The target is a PAS domain-containing protein from Candidatus Edwardsbacteria.

Target sequence: MDDNKVKELLGELEASLVNSPHLAVMILDKDMQIVWHNKRFGDEFGESGEVVGKRCFDITAAGKPHAGCPLKVSQKEGRNTKGYFDMGDKLFFFLTIPLKDGYAAKVHTYLPKDGQGKIEEI

Starting nanobody, numbered sequentially along the chain: EVQLVESGGGVVQPGGSLRLSCAASGSSISKFIAAWYRQAPGKQRELVALILRTGNAFSADSVKGRFTISRVNAKDTVYLQMNSLRPEDTALYYCYMYRFVRSGRLDYWGQGTLVTVSS

Structure prediction before any mutation:
């Protein structure tokens, strides 16, 4: 397999992950304001003209405080962080990824609580 | 303007069930996040359950496994199925809906429907 094929496949993979119907993705600036989000996030919370420029915790927190903000840890220490919390019948799982110039990505999805593996299409 | 009208409250014995409904008029609810709050006498209003535009739903710890929020956008209606009711669930239950707009958010409250759990 040559390097050009691998680059092509990685590009396809990146687009598929960013545009996933299963992953909500947003890019945040150093003040935790949303500067961009994917379609899945918009489907959950609102269109770009409605949510861009607002702080992520004003949109996604649902009134529940987050102890030891994982995003600030990720930005300050330059490393990924993750977490979850119980939302009822599912777990809310999230990942934060530091980006250049103080930006960060935040990705979230929903996981079943019982740990049973199954294959679903949405 | 959007108006929210709750129904389905009443008196029920411990262990019983009720289904609350919240009917919206004045706009489609499809772009709204919806929630149920409750307020017992002498307590602050608290979130009970919340449902995103996509149907993903969240419940407070005190009601997990017993209460289920759902939505039917075609009927502009949000529901709260309340099972295994306890005396401490006695409260005035409010429907709440909101959406984000460029300048902030639009939000609407219903008048509330009373749920009394007593023997």
């Amino acid at each position: 397999m040559d390097d050009n094929k691998v680059k092509e496949l990685l590009g396809e993979l990146e687009a598929s992950l960013v545009n996933s119907p299963h992953l909500a993705v947003m890019i945040l600036d150093k003040d935790m304001q949303i500067v961009w989000h994917n379609k899945r996030f918009g489907d959950e919370f609102g269109e770009s003209g409605e949510v861009v420029g607002k702080r992520c915790f004003d949109i996604t927190a649902a009134g529940k405080p987050h102890a030891g903000c994982p995003l600030k840890v990720s930005q300050k220490e330059g490393r990924n962080t993750k977490g979850y919390f119980d939302m009822g019948d599912k777990l809310f799982f999230f990942l934060t990824i530091p980006l250049k110039d103080g930006y960060a990505a935040k990705v979230h999805t929903y996981l079943p609580k019982d740990g049973q593996g199954k294959i679903e299409e949405i | 303007e959007v108006q929210l009208v709750e129904s389905g409250g009443g008196v029920v014995q411990p262990g019983g069930s009720l289904r609350l409904s919240c009917a919206a008029s004045g706009s489609s609810i499809s772009k709204f996040i919806a929630a149920w709050y409750r307020q017992a006498p002498g307590k602050q209003r608290e979130l009970v359950a919340l449902i995103l535009r996509t149907g993903n739903a969240f419940s407070a710890d005190s009601v997990k496994g017993r209460f289920t929020i759902s939505r039917v956008n075609a009927k502009d209606t949000v529901y709260l199925q309340m099972n295994s009711l306890r005396p401490e669930d006695t409260a005035l239950y409010y429907c709440y809906m909101y959406r984000f707009v460029r300048s902030g958010r639009l939000d609407y409250w219903g008048q509330g429907t009373l749920v009394t759990v007593s023997s």

Every structure and binding effect described here is computed, not measured.

## Arginine 102 to leucine

Following the change of arginine 102 to leucine in CDR3, the complex is predicted to be far less stable. Arg102 only grazes the target's Gly49, Glu50 and Lys54, yet the mutant has no reliable docked position. Such light contacts do not explain the loss, though a positive charge may be useful near the acidic Glu50. The starting design remains the parent.

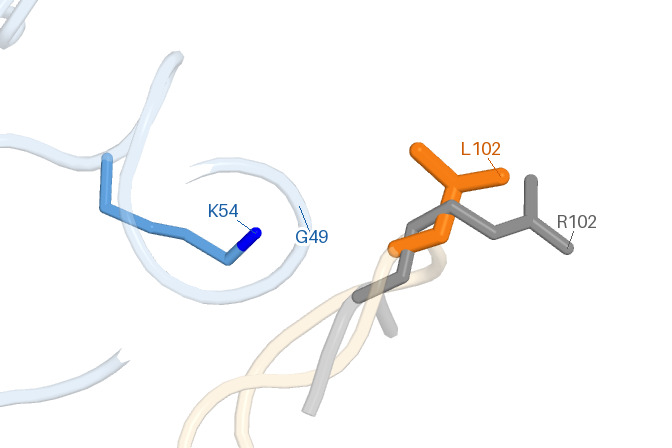
Arginine 102 to leucine near target Gly49 and Lys54, with the old side chain gray, the new one orange and target residues blue. The close-ups each come from a single predicted structure, whose polar contacts are dashed; some don't hold up in repeat predictions, and the text doesn't count them.

## Leucine 50 to glutamate

What changing leucine 50 to glutamate in CDR2 does to predicted binding is improve it. The leucine scarcely reaches target Ala62, whereas the glutamate lies against target Thr60 and Ala61 and hydrogen-bonds to the Ala61 backbone. The binder's Tyr98 also gains a bond to that backbone. Exposed main chain in this loop appears to reward a polar partner. This mutant becomes the parent.

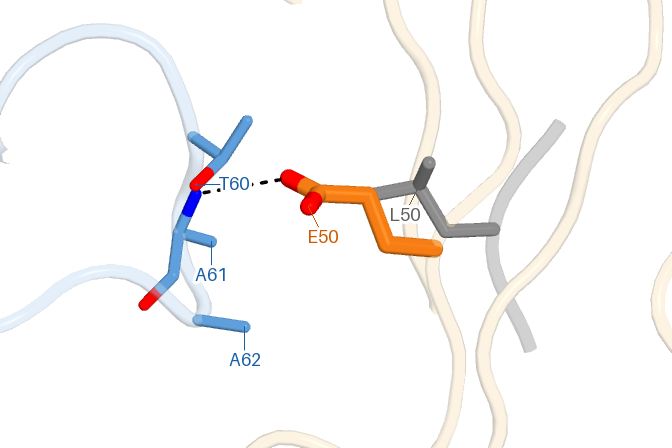
Leucine 50 to glutamate beside target Thr60, Ala61 and Ala62.

## Glutamate 50 to isoleucine, threonine 54 to arginine

The effect of changing glutamate 50 to isoleucine and threonine 54 to arginine, both in CDR2, is computed to be strongly negative, and no convincing complex forms. Isoleucine cannot keep the side-chain bond to target Ala61. Arginine might complement target Asp43 and Glu44, but it is much bulkier than the threonine that rests there. Either change could be responsible.

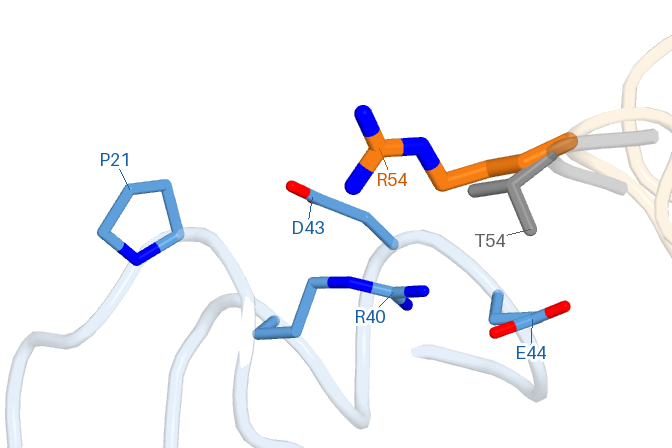
Threonine 54 to arginine with target Arg40, Asp43 and Glu44.

## Asparagine 56 to glutamate

Against the target, the form with asparagine 56 changed to glutamate in CDR2 is predicted to perform on a par with the parent. A hydrogen bond to target Arg40 becomes a salt bridge, and contact with target Tyr110 persists. The new carboxylate also sits near target Glu44, so attraction and repulsion may cancel. The parent keeps its asparagine.

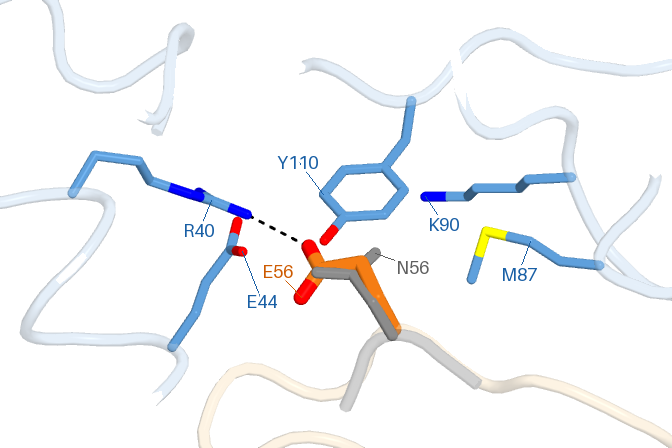
Asparagine 56 to glutamate among target Arg40, Glu44 and Tyr110.

## Tyrosine 98 to glycine

With tyrosine 98 changed to glycine in CDR3, the modelled complex is much less stable and has no well-defined arrangement. The tyrosine hydrogen-bonds to the backbone of target Ile59 and Ala61. Glycine removes the side chain altogether and probably loosens the binder's loop as well.

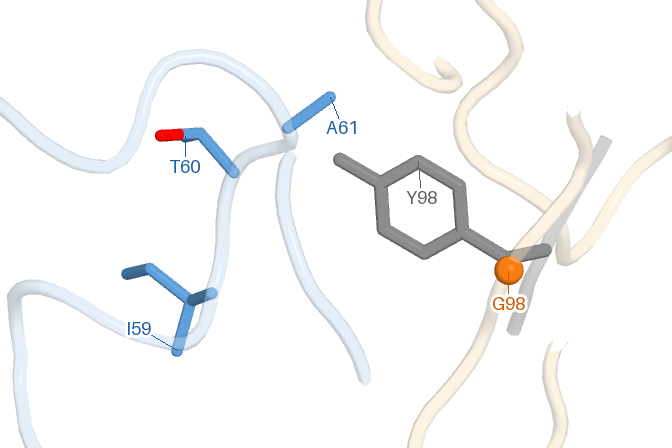
Tyrosine 98 to glycine beside target Ile59, Thr60 and Ala61.

## Phenylalanine 100 to glycine

Changing phenylalanine 100 to glycine in CDR3 reduces predicted binding. The ring nestles against target Glu50, Val51, Lys54 and Ile59, while glycine only brushes Phe45, Glu50 and Ile59. The binder's Val101 picks up contact with target Lys54 and Asp58 but loses its backbone hydrogen bond to Lys54. Losing the ring's nonpolar surface is the likely cost.

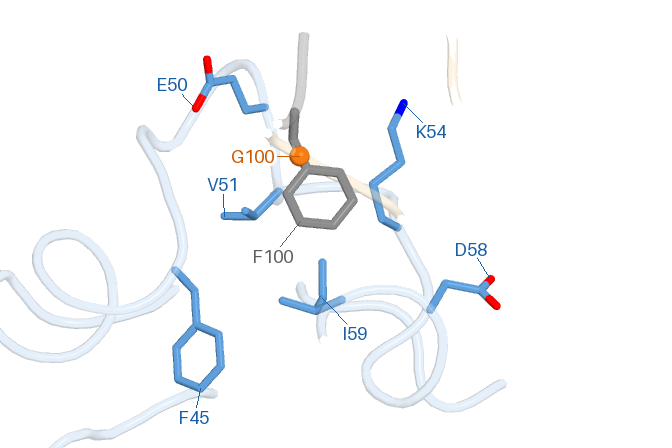
Phenylalanine 100 to glycine amid target Glu50, Val51, Lys54 and Ile59.

## Arginine 53 to proline, asparagine 56 to threonine

The predicted effect of changing arginine 53 to proline and asparagine 56 to threonine, both in CDR2, is severely negative, leaving no credible binding mode. In the parent, Arg53 hydrogen-bonds to the backbone of target Asp43, pairs main chain to main chain with Glu44, touches Phe45 and forms a salt bridge with target Glu50. Proline has neither the charge nor a backbone NH, and threonine may be too short to reach target Arg40. This mutant cannot separate the two effects.

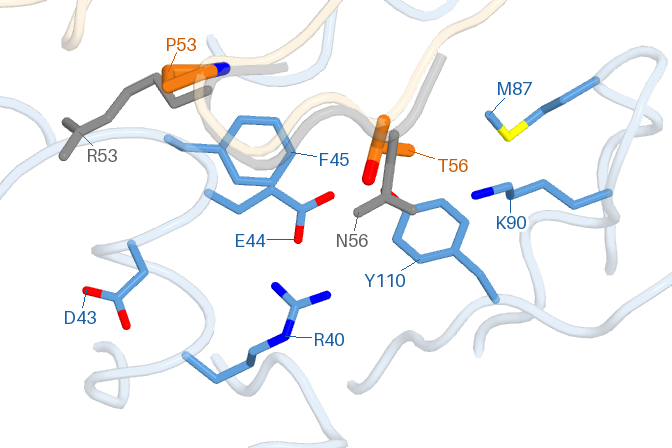
Arginine 53 to proline and asparagine 56 to threonine, with target Arg40, Asp43, Glu44, Phe45 and Tyr110.

## Arginine 53 to serine

The form with arginine 53 changed to serine is predicted to perform far worse than the parent, and it too fails to dock convincingly. Serine keeps an ordinary backbone, so the arginine side chain itself seems to matter. Its reach and positive charge suit this acidic stretch of the target.

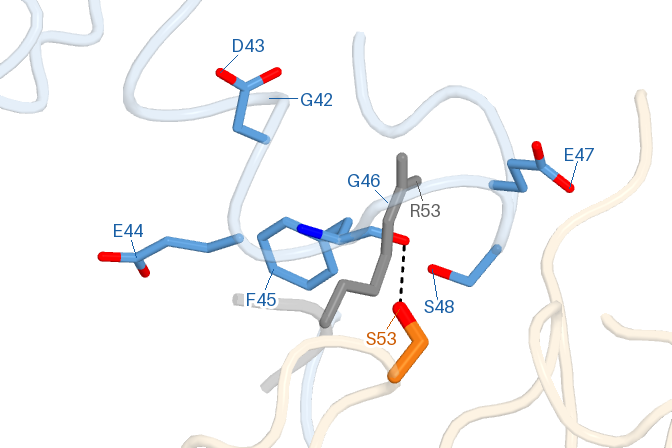
Arginine 53 to serine facing target Asp43, Glu44, Phe45 and Glu47.

## Phenylalanine 58 to methionine, tyrosine 98 to asparagine

Following the changes of phenylalanine 58 to methionine in CDR2 and tyrosine 98 to asparagine in CDR3, the computed complex is far less stable, with no dependable orientation. Phe58 leans on target Ala62 and Met87, and flexible methionine may fit them less well. Asparagine is probably too short for the tyrosine's bonds to target Ile59 and Ala61. That would agree with the glycine result at position 98, but neither change is isolated here.

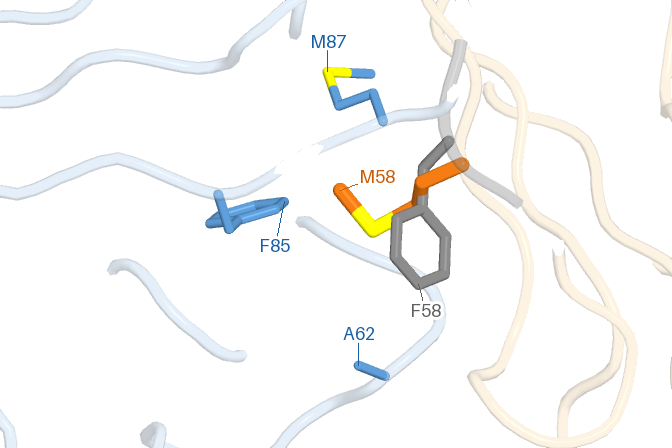
Phenylalanine 58 to methionine near target Ala62, Phe85 and Met87.

## Asparagine 56 to glutamate, serine 59 to methionine

Changing asparagine 56 to glutamate together with serine 59 to methionine, both in CDR2, improves predicted binding. Glu56 again bridges to target Arg40. Met59 keeps the serine's main-chain hydrogen bond to target Met87 and adds contact with Gly88. Nearby, the binder's Glu50 trades its bond to target Ala61 for a salt bridge with target Lys64.

Since Glu56 alone makes little difference in the same parent, the gain probably comes from methionine or from the pairing. Both changes pass into the new parent.

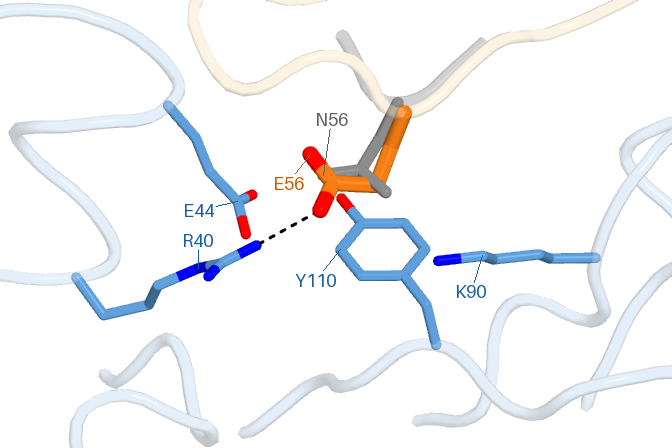
Asparagine 56 to glutamate with target Arg40, Glu44, Lys90 and Tyr110.

## Threonine 54 to lysine, phenylalanine 100 to lysine

The effect on binding of changing threonine 54 to lysine in CDR2 and phenylalanine 100 to lysine in CDR3 is predicted to be sharply negative. No trustworthy placement emerges. The binder's Lys54 puts a long chain where a compact one meets target Asp43 and Glu44. Lys100 brings charge to target Val51 and Ile59, close to the target's own Lys54. Either could be disruptive.

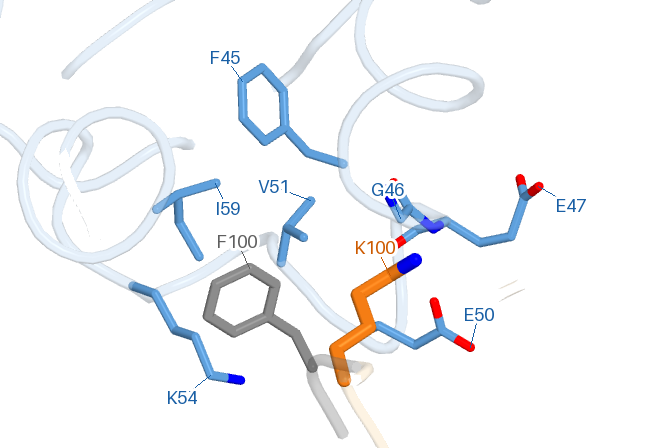
Phenylalanine 100 to lysine, laid onto the parent's pose, among target Glu50, Val51, Lys54 and Ile59.

## Tyrosine 98 to methionine

Against the target, the mutant with tyrosine 98 changed to methionine is computed to perform much worse than the parent. In this parent the tyrosine only skims target Ala62, and methionine settles against Thr60. The binder's Glu50 returns from target Lys64 to Ala61, and its Arg102 loses a backbone bond to target Lys54. These shifts hardly account for so large a drop. Given the earlier replacements, tyrosine may also be needed to shape CDR3.

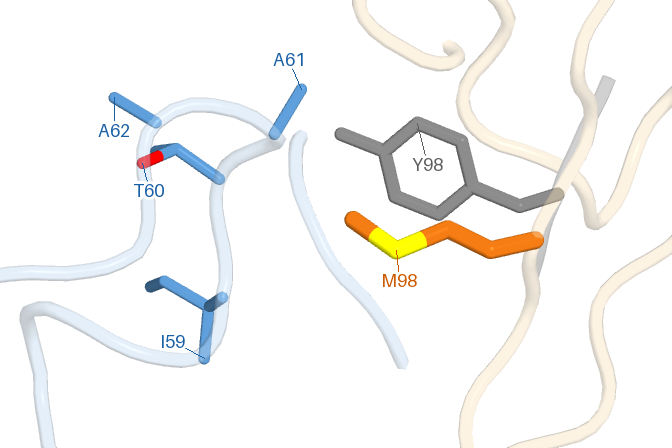
Tyrosine 98 to methionine beside target Ile59, Thr60, Ala61 and Ala62.

## Arginine 99 to asparagine

After the change of arginine 99 to asparagine in CDR3, the predicted complex is far less stable. Arginine forms a salt bridge with target Glu50, whereas the short, neutral asparagine finds no lasting partner. Several binder contacts with target Lys64 also lapse. The missing charge pair is the simplest explanation.

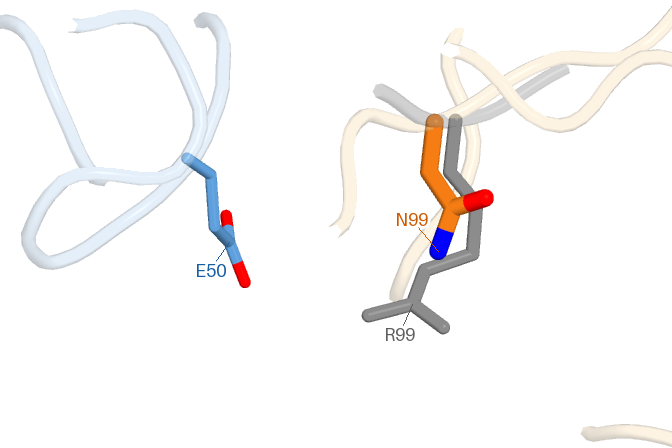
Arginine 99 to asparagine opposite target Glu50.

## Phenylalanine 100 to tryptophan

What changing phenylalanine 100 to tryptophan does to modelled binding is essentially nothing. The indole covers the same target residues, Glu50, Val51, Lys54 and Ile59, and adds a hydrogen bond to the Ile59 backbone. The binder's Val101, however, loses its bond to target Lys54. The site seems to accept either aromatic ring, and phenylalanine stays.

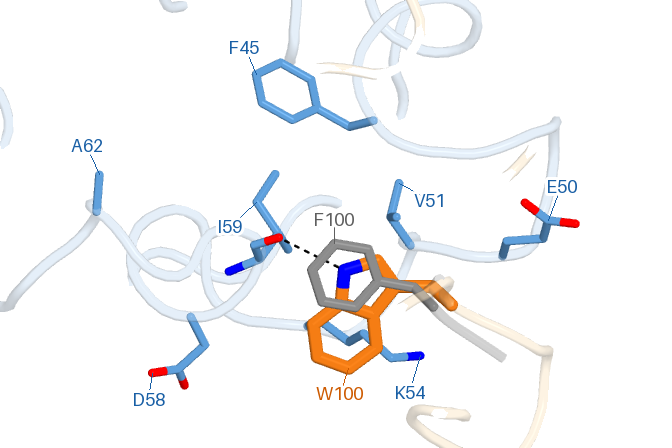
Phenylalanine 100 to tryptophan against target Glu50, Val51, Lys54 and Ile59.

## Valine 101 to histidine

The computed effect of changing valine 101 to histidine in CDR3 is negative. Both residues make the same backbone hydrogen bond to target Lys54, so the direct contacts offer no explanation. Elsewhere, contacts shift from target Lys64 toward Ala61 and Ala62. The branched valine may hold the loop in a better shape.

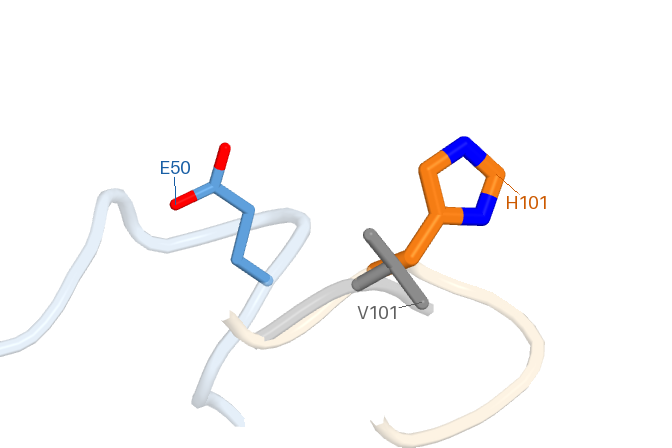
Valine 101 to histidine near target Glu50.

## Glutamate 56 to lysine, glycine 104 to tyrosine

The form with glutamate 56 changed to lysine in CDR2 and glycine 104 to tyrosine in CDR3 is predicted to perform far worse than the parent, with no settled position on the target. Lysine replaces the salt bridge to target Arg40 with a likely repulsion. Tyrosine adds bulk where glycine just meets target Lys54. Their separate costs are unknown.

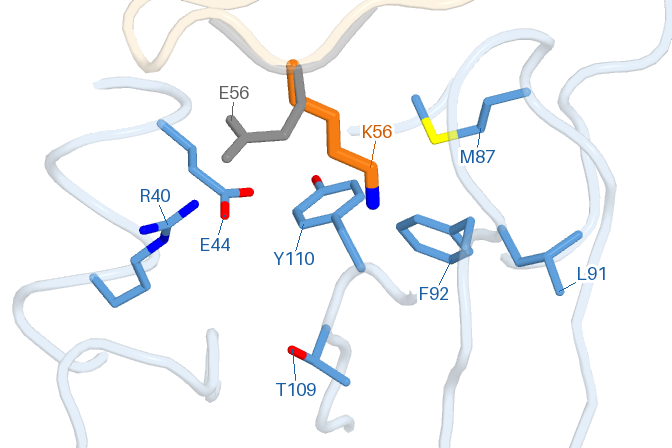
Glutamate 56 to lysine, laid onto the parent's pose, with target Arg40, Glu44 and Tyr110.

## Leucine 52 to phenylalanine

Following the change of leucine 52 to phenylalanine in CDR2, the complex is predicted to be more stable. Leucine touches target Glu44 and Phe45, and the larger ring keeps both while extending to Thr60 and Met87. It appears to fill space that leucine leaves open, outweighing the loss of the salt bridge between binder Glu50 and target Lys64. The change is kept.

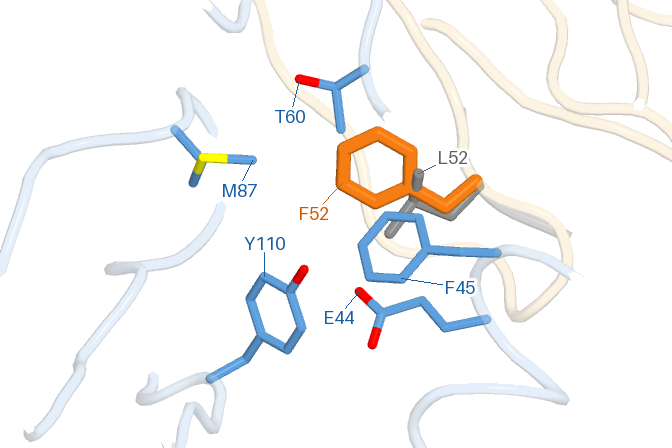
Leucine 52 to phenylalanine among target Glu44, Phe45, Thr60 and Met87.

## What the target wants

This last mutant is the best design overall. It carries Glu50, Phe52, Glu56 and Met59, and is predicted to bind far better than the starting nanobody, with a confidently modelled interface.

Final sequence: EVQLVESGGGVVQPGGSLRLSCAASGSSISKFIAAWYRQAPGKQRELVAEIFRTGEAFMADSVKGRFTISRVNAKDTVYLQMNSLRPEDTALYYCYMYRFVRSGRLDYWGQGTLVTVSS

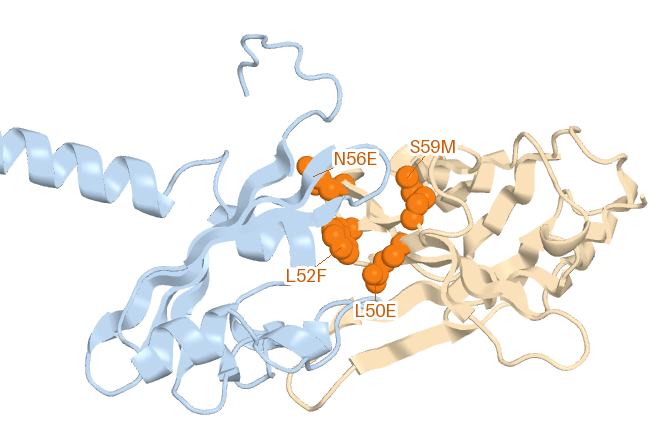
The final complex, with the target pale blue, the binder pale orange and side chains that differ from the start as orange spheres.

The predictions favor arginine at binder positions 53 and 99, facing the target's acidic stretch from Asp43 to Glu50, and at 102 for less obvious reasons. They favor aromatic rings at 52, between target Phe45 and Met87, and at 100, against Val51 and Ile59, where tryptophan also serves. The target backbone from Ile59 to Ala62 is best met by the binder's Glu50 and Tyr98, both hydrogen-bonded to it in the final model. Near target Met87 and Gly88, methionine at 59 is favored in company with glutamate at 56, which faces Arg40.

The changes to avoid are those that remove these arginines, replace Tyr98, strip the ring from position 100 or put histidine at 101. Long basic residues at 54, lysine at 56, methionine at 58 and tyrosine at 104 appear only in unfavorable double mutants, so the case against each is weaker.